The target is thioredoxin from Frankiaceae.

Target sequence: MSSTPSPAGVVTAPAGQVVTVTDRSFADLVLDSQVPVLVDFWAEWCPPCRMMAPVLDRIAADYAGRLVVASLNCDEQPQTARTYGVLAMPTFKIFRGGEPVASVVGARSGAAMRKLLDEHL

Starting minibinder: SLEEDKREVRKIFDDMKKYLMKKIPDAAAAHTIFGYLFVVVYQEFKKAVREGKSMKEFRESAKRAIKRLRADNPEIFKDLTEELLEELLKIFN

Modelled complex:
């Protein structure tokens, strides 16, 4: 009789999860990452930012091991938003090797996001 | 109250998004334009709260910020024509 398993869907899920980053953790979690990082620059009151959350959750799961998906709240983390010139919400930036290599302003479909990501992996 | 003001501003953002998605056929352009307008309007609201300004004063400053941003960035806003801008600004009346 095996021990009570953890919920199989939770334990065996292949998913990476969206990582919350801050001004303090940005260098460690984004700039020093060994794989590309998609950073979602968002604000709480932004309706299309909320709409993108489930899209990014699915991308994080599907690209686990090849991409990190990071979430940065621009109201709480203003230094990073300023450093990278974020003037619109949402803004998505792909980082590779410590540098931004692509940027998209505004919400996009999951298909459009995946096409962009595949060009930069 | 601040909560009533916040609810009013959230409705303004919803109305802005609905208008842009309806009137600008290119969805990517509509989302891009909304993204820039959101930031300047939200900054005007936060400034109004900090400075104790009325919602009327906020609405007027938001309209000015939108006009200035569009004038300074014609390529970003090329699909937001003058006619569409005038209709959009009525959301702030």
């Amino acid at each position: 009789m095996s021990s009570t398993p953890s919920p199989a869907g939770v334990v065996t899920a292949p998913a990476g999860q969206v990582v919350t980053v801050t001004d303090r953790s940005f260098a460690d979690l984004v700039l020093d990452s060994q794989v590309p990082v998609l950073v979602d620059f968002w604000a709480e009151w932004c309706p299309p930012c909320r709409m993108m959350a489930p899209v990014l959750d699915r991308i994080a799961a599907d690209y686990a091991g090849r991409l990190v998906v990071a979430s940065l709240n621009c109201d709480e983390q203003p230094q990073t938003a300023r450093t990278y010139g974020v003037l619109a919400m949402p803004t998505f930036k792909i980082f590779r090797g410590g540098e931004p290599v692509a940027s998209v302003v505004g919400a996009r479909s999951g298909a459009a996001m995946r096409k962009l990501l595949d060009e930069h992996l | 109250s601040l909560e009533e003001d916040k609810r009013e501003v959230r409705k303004i953002f919803d109305d802005m998004k609905k208008y842009l998605m309806k009137k600008i056929p290119d969805a990517a352009a509509a989302h891009t334009i909304f993204g820039y307008l959101f930031v300047v309007v939200y900054q005007e609201f936060k400034k109004a709260v900090r400075e104790g300004k009325s919602m009327k004063e906020f609405r007027e400053s938001a309209k000015r910020a939108i006009k200035r941003l569009r004038a300074d960035n014609p390529e970003i806003f090329k699909d937001l024509t003058e006619e569409l801008l005038e209709e959009l600004l009525k959301i702030f009346n």

All structures and binding effects described here were computed, not measured in a laboratory.

## Trial 1: A28N/Y36L/Y42H

After A28N/Y36L/Y42H, the binder was predicted to bind far more loosely, so the starting design remained the running best. Binder Y36 had covered target L87, A88 and V105, while Y42 lay against target W45 and hydrogen-bonded to D75. A28 only grazed target R108. The variant could not be placed reliably, but shrinking both tyrosines plausibly cost useful packing.

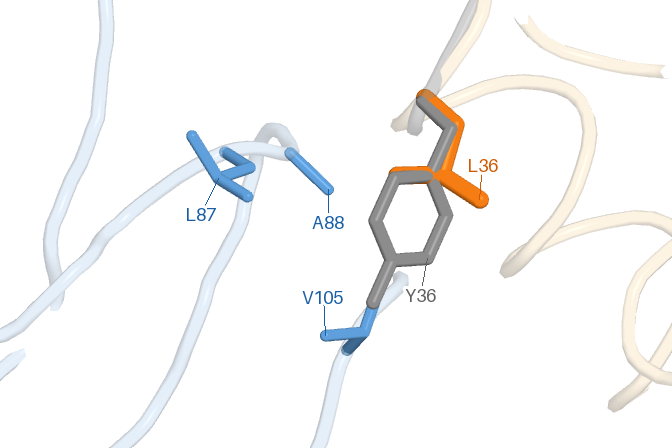
Y36L overlaid on the earlier pose, with the old side chain gray, the new one orange, and target L87, A88 and V105 blue. These views use one predicted model apiece and draw its polar contacts as dashes; the discussion ignores those that don't recur across predictions.

## Trial 2: T32V/Y36F

Introducing T32V/Y36F left predicted affinity about the same, and the pair was not kept. V32 still touched target V105 but lost the threonine's hydrogen bonds to the V105 backbone and R108. F36 covered the same nonpolar patch as the tyrosine, and binder K17 gained contact with target P48. Neither hydroxyl seemed essential.

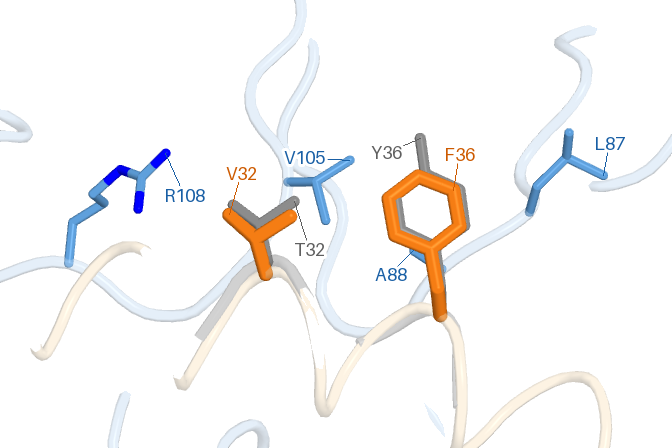
T32V/Y36F beside target L87, A88, V105 and R108.

## Trial 3: K6P/R10Y

K6P/R10Y was strongly unfavorable for modelled binding and was discarded. Both original residues had rested against target W45, with R10 also close to the like-charged target R50. No dependable pose emerged. Proline lacks the backbone NH that a helix uses for hydrogen bonding, so damage to the first helix may have outweighed any relief of repulsion.

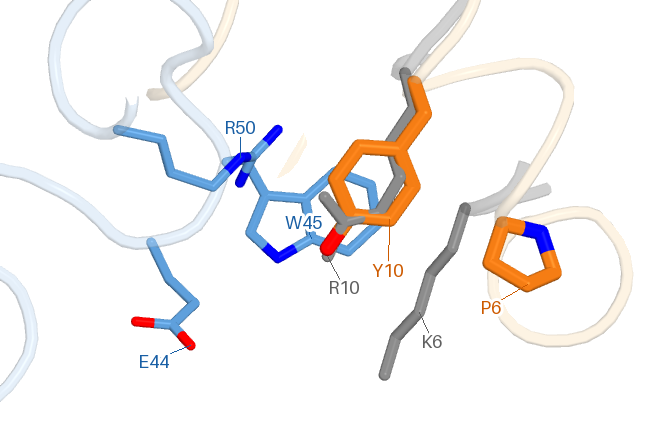
K6P/R10Y near target E44, W45 and R50.

## Trial 4: Y36F/F38H/K46R

For the Y36F/F38H/K46R variant, predicted binding deteriorated sharply, leaving no clear binding mode. Binder F38 had sat among target A43, W45, C46 and M89, and K46 had formed a salt bridge with target D75. Y36F was tolerated in trial 2 and arginine preserves the charge, so the main suspect was the polar histidine in F38's hydrophobic site.

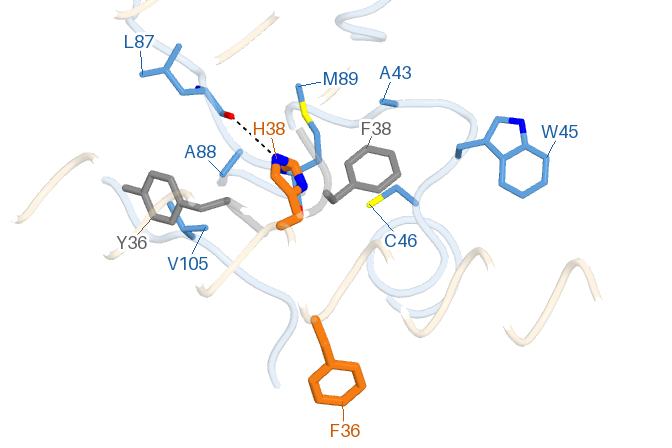
Y36F/F38H with target A43, W45, C46, L87, A88, M89 and V105.

## Trial 5: F13L/F34E

With F13L/F34E, the modelled binder appeared to bind much less tightly. F13 had reached target W45 and P47, whereas L13 made no lasting contact. F34 had spanned target P47 and P48, but E34 touched only P48. Aromatic rings stack well on proline and tryptophan, which a shorter or charged side chain probably could not reproduce.

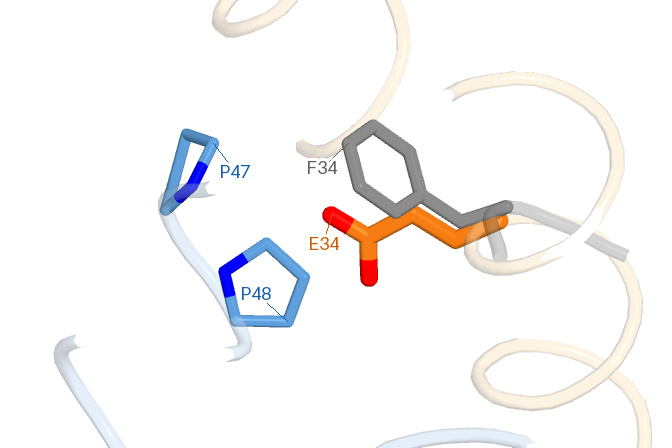
F34E next to target P47 and P48.

## Trial 6: K6A/R10L/F38K

Against the running best, K6A/R10L/F38K was computed to be far worse, with no trustworthy pose. The first two mutations shortened side chains that had flanked target W45. The third put a charge where F38 had met target A43, W45, C46 and M89. Burying lysine is costly, which would fit trial 4, although neither trial isolated position 38.

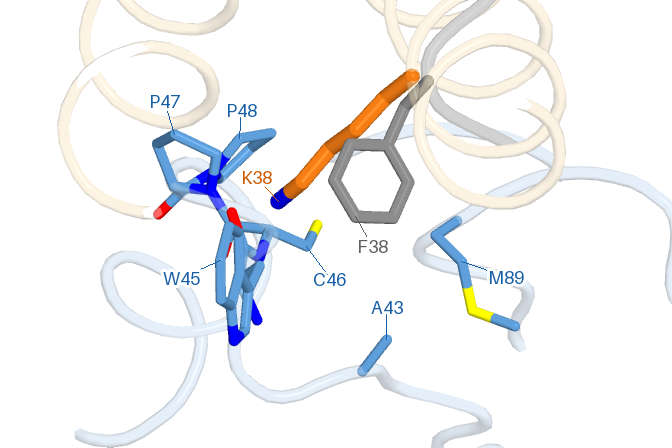
F38K overlaid on the earlier pose, among target A43, W45, C46, P47, P48 and M89.

## Trial 7: F13L/Y42L

After F13L/Y42L, the binder was expected to bind far more loosely, and its position on the target became uncertain. Both rings had leaned on target W45, and Y42 had also hydrogen-bonded to target D75. Leucine is shorter and cannot make that bond, suggesting that hydrophobicity alone was not enough here.

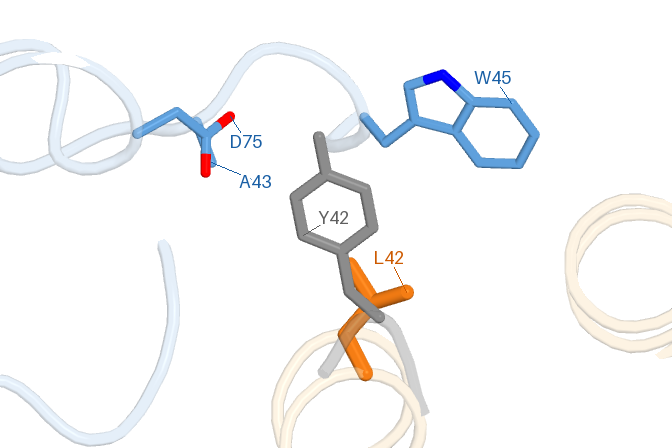
Y42L beside target A43, W45 and D75.

## Trial 8: G35L/Y42L

Introducing G35L/Y42L greatly lowered predicted affinity, so the starting design still stood. Binder G35 had made a backbone-to-backbone hydrogen bond with target M89. Such a close approach leaves little room for a side chain, and leucine may have pushed the helix away. With no reliable pose, and Y42L also present in the previous loss, the blame could not be divided.

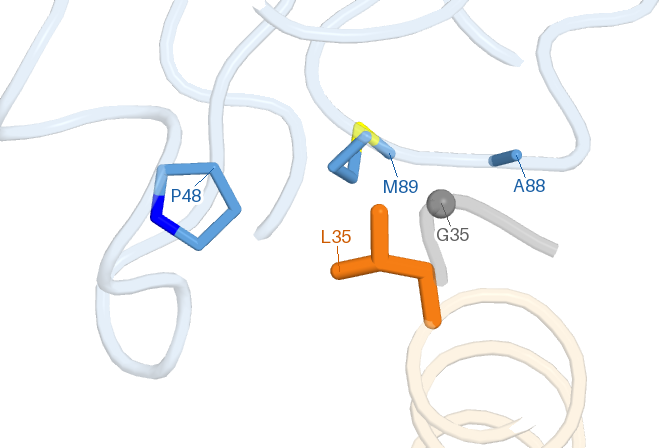
G35L against target P48, A88 and M89.

## Trial 9: K6E/D14E

K6E/D14E was favorable for predicted binding and became the running best. E6 lay against target W45 just as the lysine had. D14 had only brushed target P47, whereas E14 settled onto it and formed a salt bridge with target R50. Binder K17 also picked up target P48. Glutamate's extra methylene offered the most visible explanation, though the charge reversal at position 6 may have contributed.

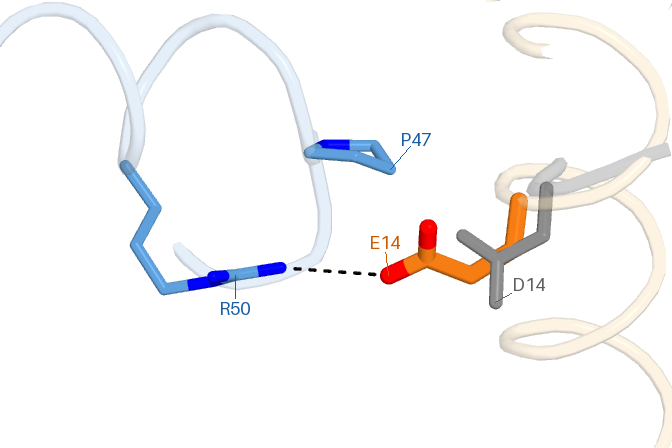
D14E with target P47 and R50.

## Trial 10: A28E/T32E/Y42Q

For the A28E/T32E/Y42Q variant, computed binding improved, and all three mutations were carried forward. E28 added a salt bridge to the alanine's contact with target R108. E32 stayed against target V105 but gave up the threonine's hydrogen bonds. Y42, which in the running best touched only target W45, gave way to a glutamine hydrogen-bonded to target D75. The new polar pairings presumably outweighed the losses.

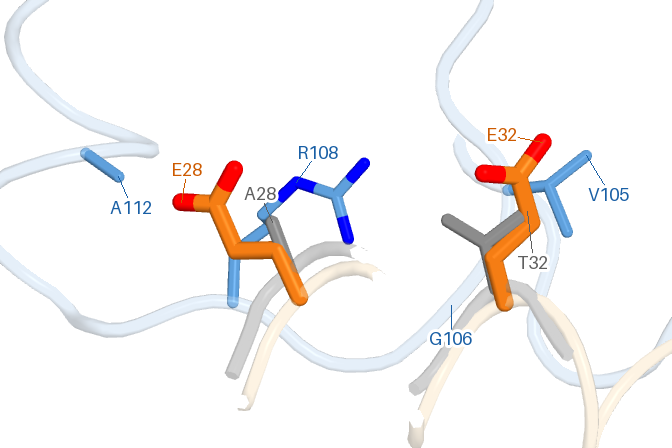
A28E/T32E near target V105, G106, R108 and A112.

## Trial 11: F13V/E32D/F45I

With F13V/E32D/F45I, the binder appeared much weaker in the prediction than the new running best and had no convincing pose. Binder F13 and F45 had both pressed on target W45, and E32 on target V105. All three replacements were smaller and tend to favor helices less, so both packing and helix stability may have suffered.

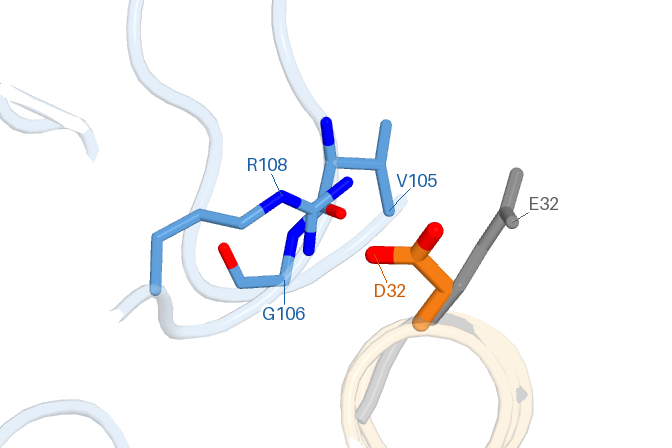
E32D overlaid on the earlier pose, beside target V105, G106 and R108.

## Trial 12: R10V/F13Y/Y36F

Compared with the running best, R10V/F13Y/Y36F was predicted to be far worse and could not be placed with confidence. Binder R10 and F13 had both bordered target W45. Given the earlier tolerance of Y36F, the likelier causes were valine's short reach or a poorly accommodated hydroxyl at position 13.

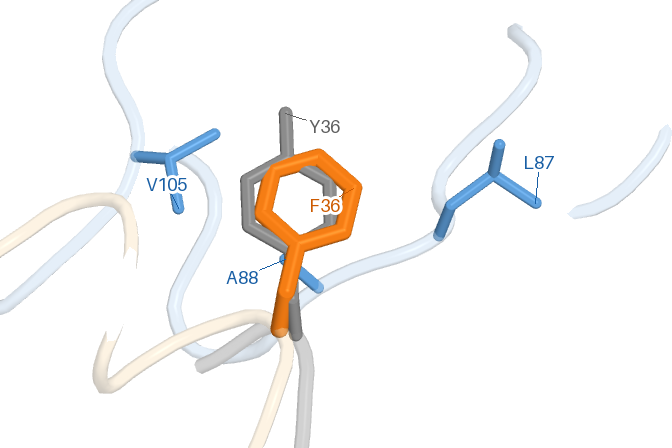
Y36F over target L87, A88 and V105.

## Trial 13: E32R/F34Y/F45D

After E32R/F34Y/F45D, modelled binding was far looser, with no settled pose. F45D swapped a ring that had touched target W45 for a small acid. F34Y added a hydroxyl near target P47 and P48, and E32R reversed the charge beside target V105, not far from the positive R108. Any of these could have hurt.

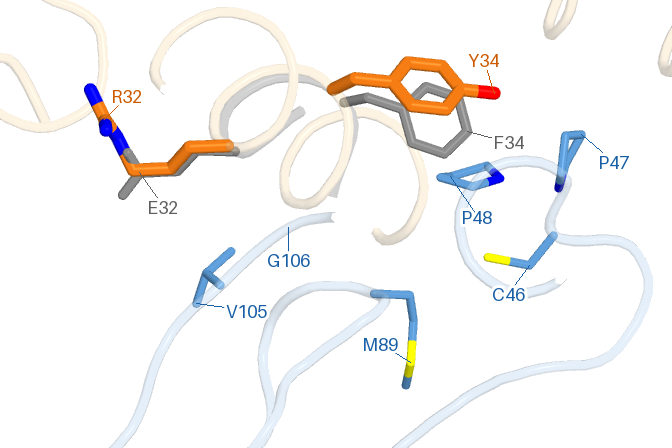
E32R/F34Y with target C46, P47, P48, M89, V105 and G106.

## Trial 14: F34Y/G35R

Introducing F34Y/G35R sharply reduced computed affinity and left the pose unresolved. As in trial 8, a bulky residue replaced the glycine that had bonded to the backbone of target M89. Crowding was again plausible, but F34Y, facing the target's prolines, appeared only in losing variants and could not be cleared.

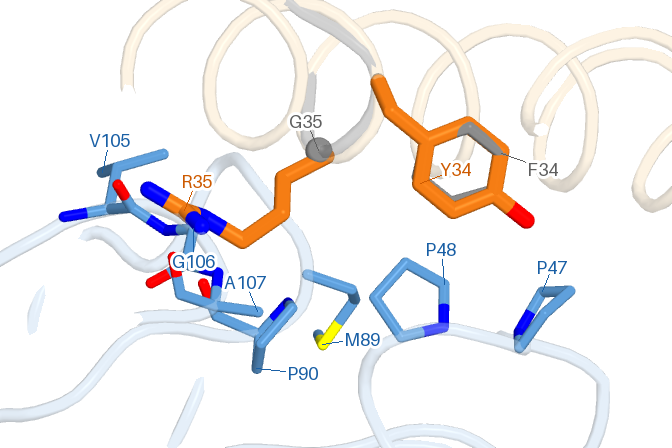
F34Y/G35R overlaid on the earlier pose, with target P47, P48, M89, P90, V105, G106 and A107.

## Trial 15: K17H/V40A/Q42K

K17H/V40A/Q42K was predicted to favor binding and became the running best. H17 kept the lysine's contacts with target P47 and P48, and position 40 had no stable target contact before or after. K42 replaced glutamine's hydrogen bond to target D75 with a salt bridge, lay along target W45 and hydrogen-bonded to the backbone of target E44. Its nonpolar stem and charged tip seemed well matched to this site, though it was not tested alone.

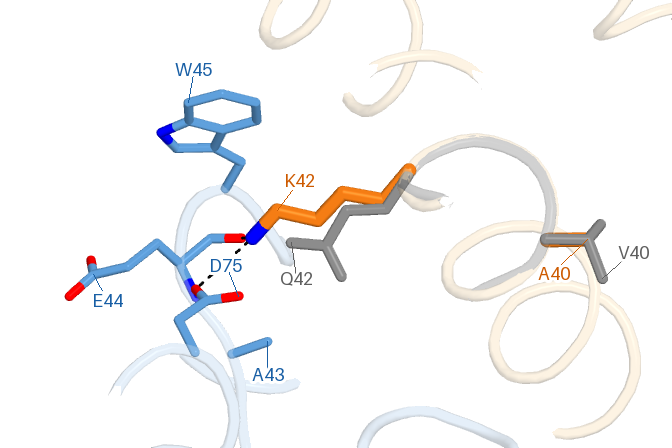
V40A/Q42K with target A43, E44, W45 and D75.

## Trial 16: F13Q/E14V

For the F13Q/E14V variant, expected binding deteriorated greatly. Q13 only skimmed target W45, where the phenylalanine had packed. V14 lost the salt bridge to target R50 and scarcely reached P47. The first helix thus probably lost both a hydrophobic and an electrostatic hold.

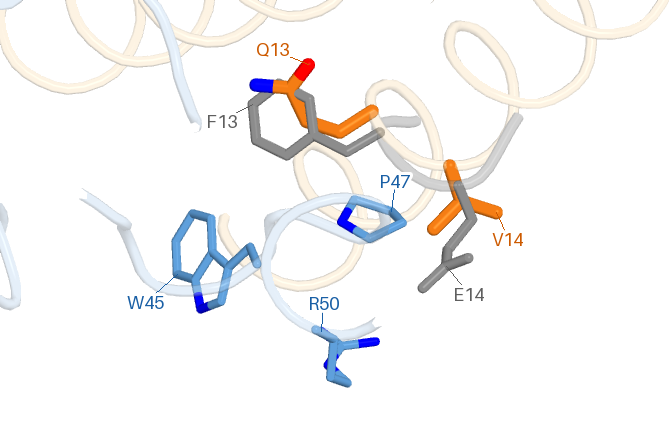
F13Q/E14V facing target W45, P47 and R50.

## Trial 17: E14D/H31N/E32T

With E14D/H31N/E32T, the binder was predicted to bind about as tightly, and the running best was retained. D14 kept the salt bridge to target R50 but lost P47. N31 held target G106 and A107 but lost P48. T32 regained its hydrogen bond to the backbone of target V105, perhaps offsetting the reduced packing.

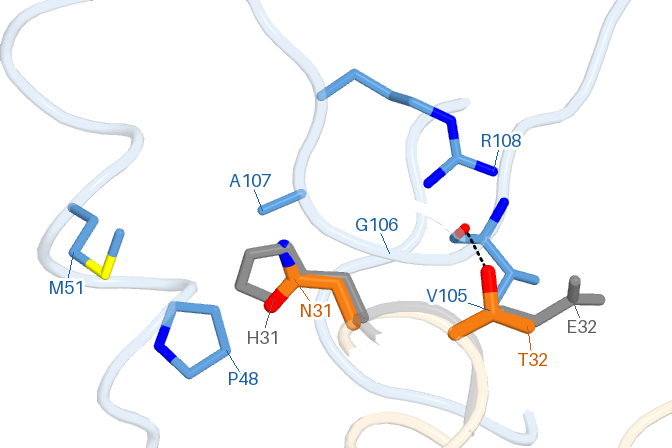
H31N/E32T near target P48, M51, V105, G106, A107 and R108.

## The final design

The overall best came from trial 15 and carried K6E/D14E/K17H/A28E/T32E/V40A/Y42K relative to the start. It was predicted to bind far better than the starting design, with a confidently modelled interface.

Final sequence: SLEEDEREVRKIFEDMHKYLMKKIPDAEAAHEIFGYLFVAVKQEFKKAVREGKSMKEFRESAKRAIKRLRADNPEIFKDLTEELLEELLKIFN

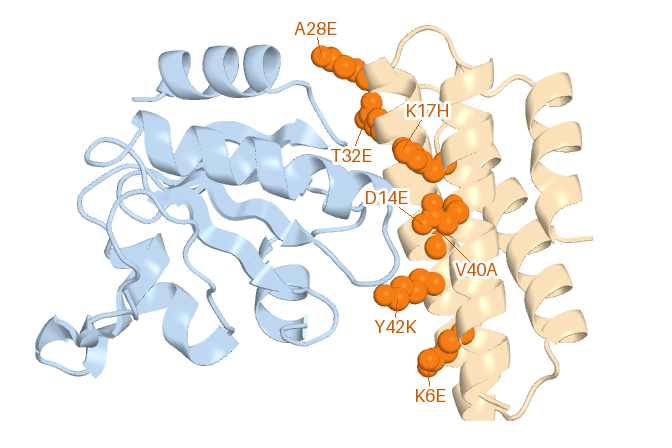
The final complex, with the target pale blue, the binder pale orange and side chains that differ from the start as orange spheres.

## What this target wants

The predictions favored a hydrophobic center built around target W45, enclosed by binder V9, F13, F38 and F45 and the long side chains at 6, 10 and 42. Binder F34 and H17 covered target P47 and P48, while V39 and an aromatic residue at 36 covered target L87 and A88. Glycine at 35 appeared to let the helix reach the backbone of target M89.

Around that center, they favored complementary charges: binder E14 for target R50, E28 for target R108, and K42 and K46 for target D75. Binder position 32 was more permissive, accepting threonine, valine or glutamate against target V105.

They disfavored smaller or more polar replacements for the binder's interface phenylalanines, bulk at 35, leucine at 42 and proline in the first helix. Because every trial combined mutations, these preferences are inferences from the combinations tried.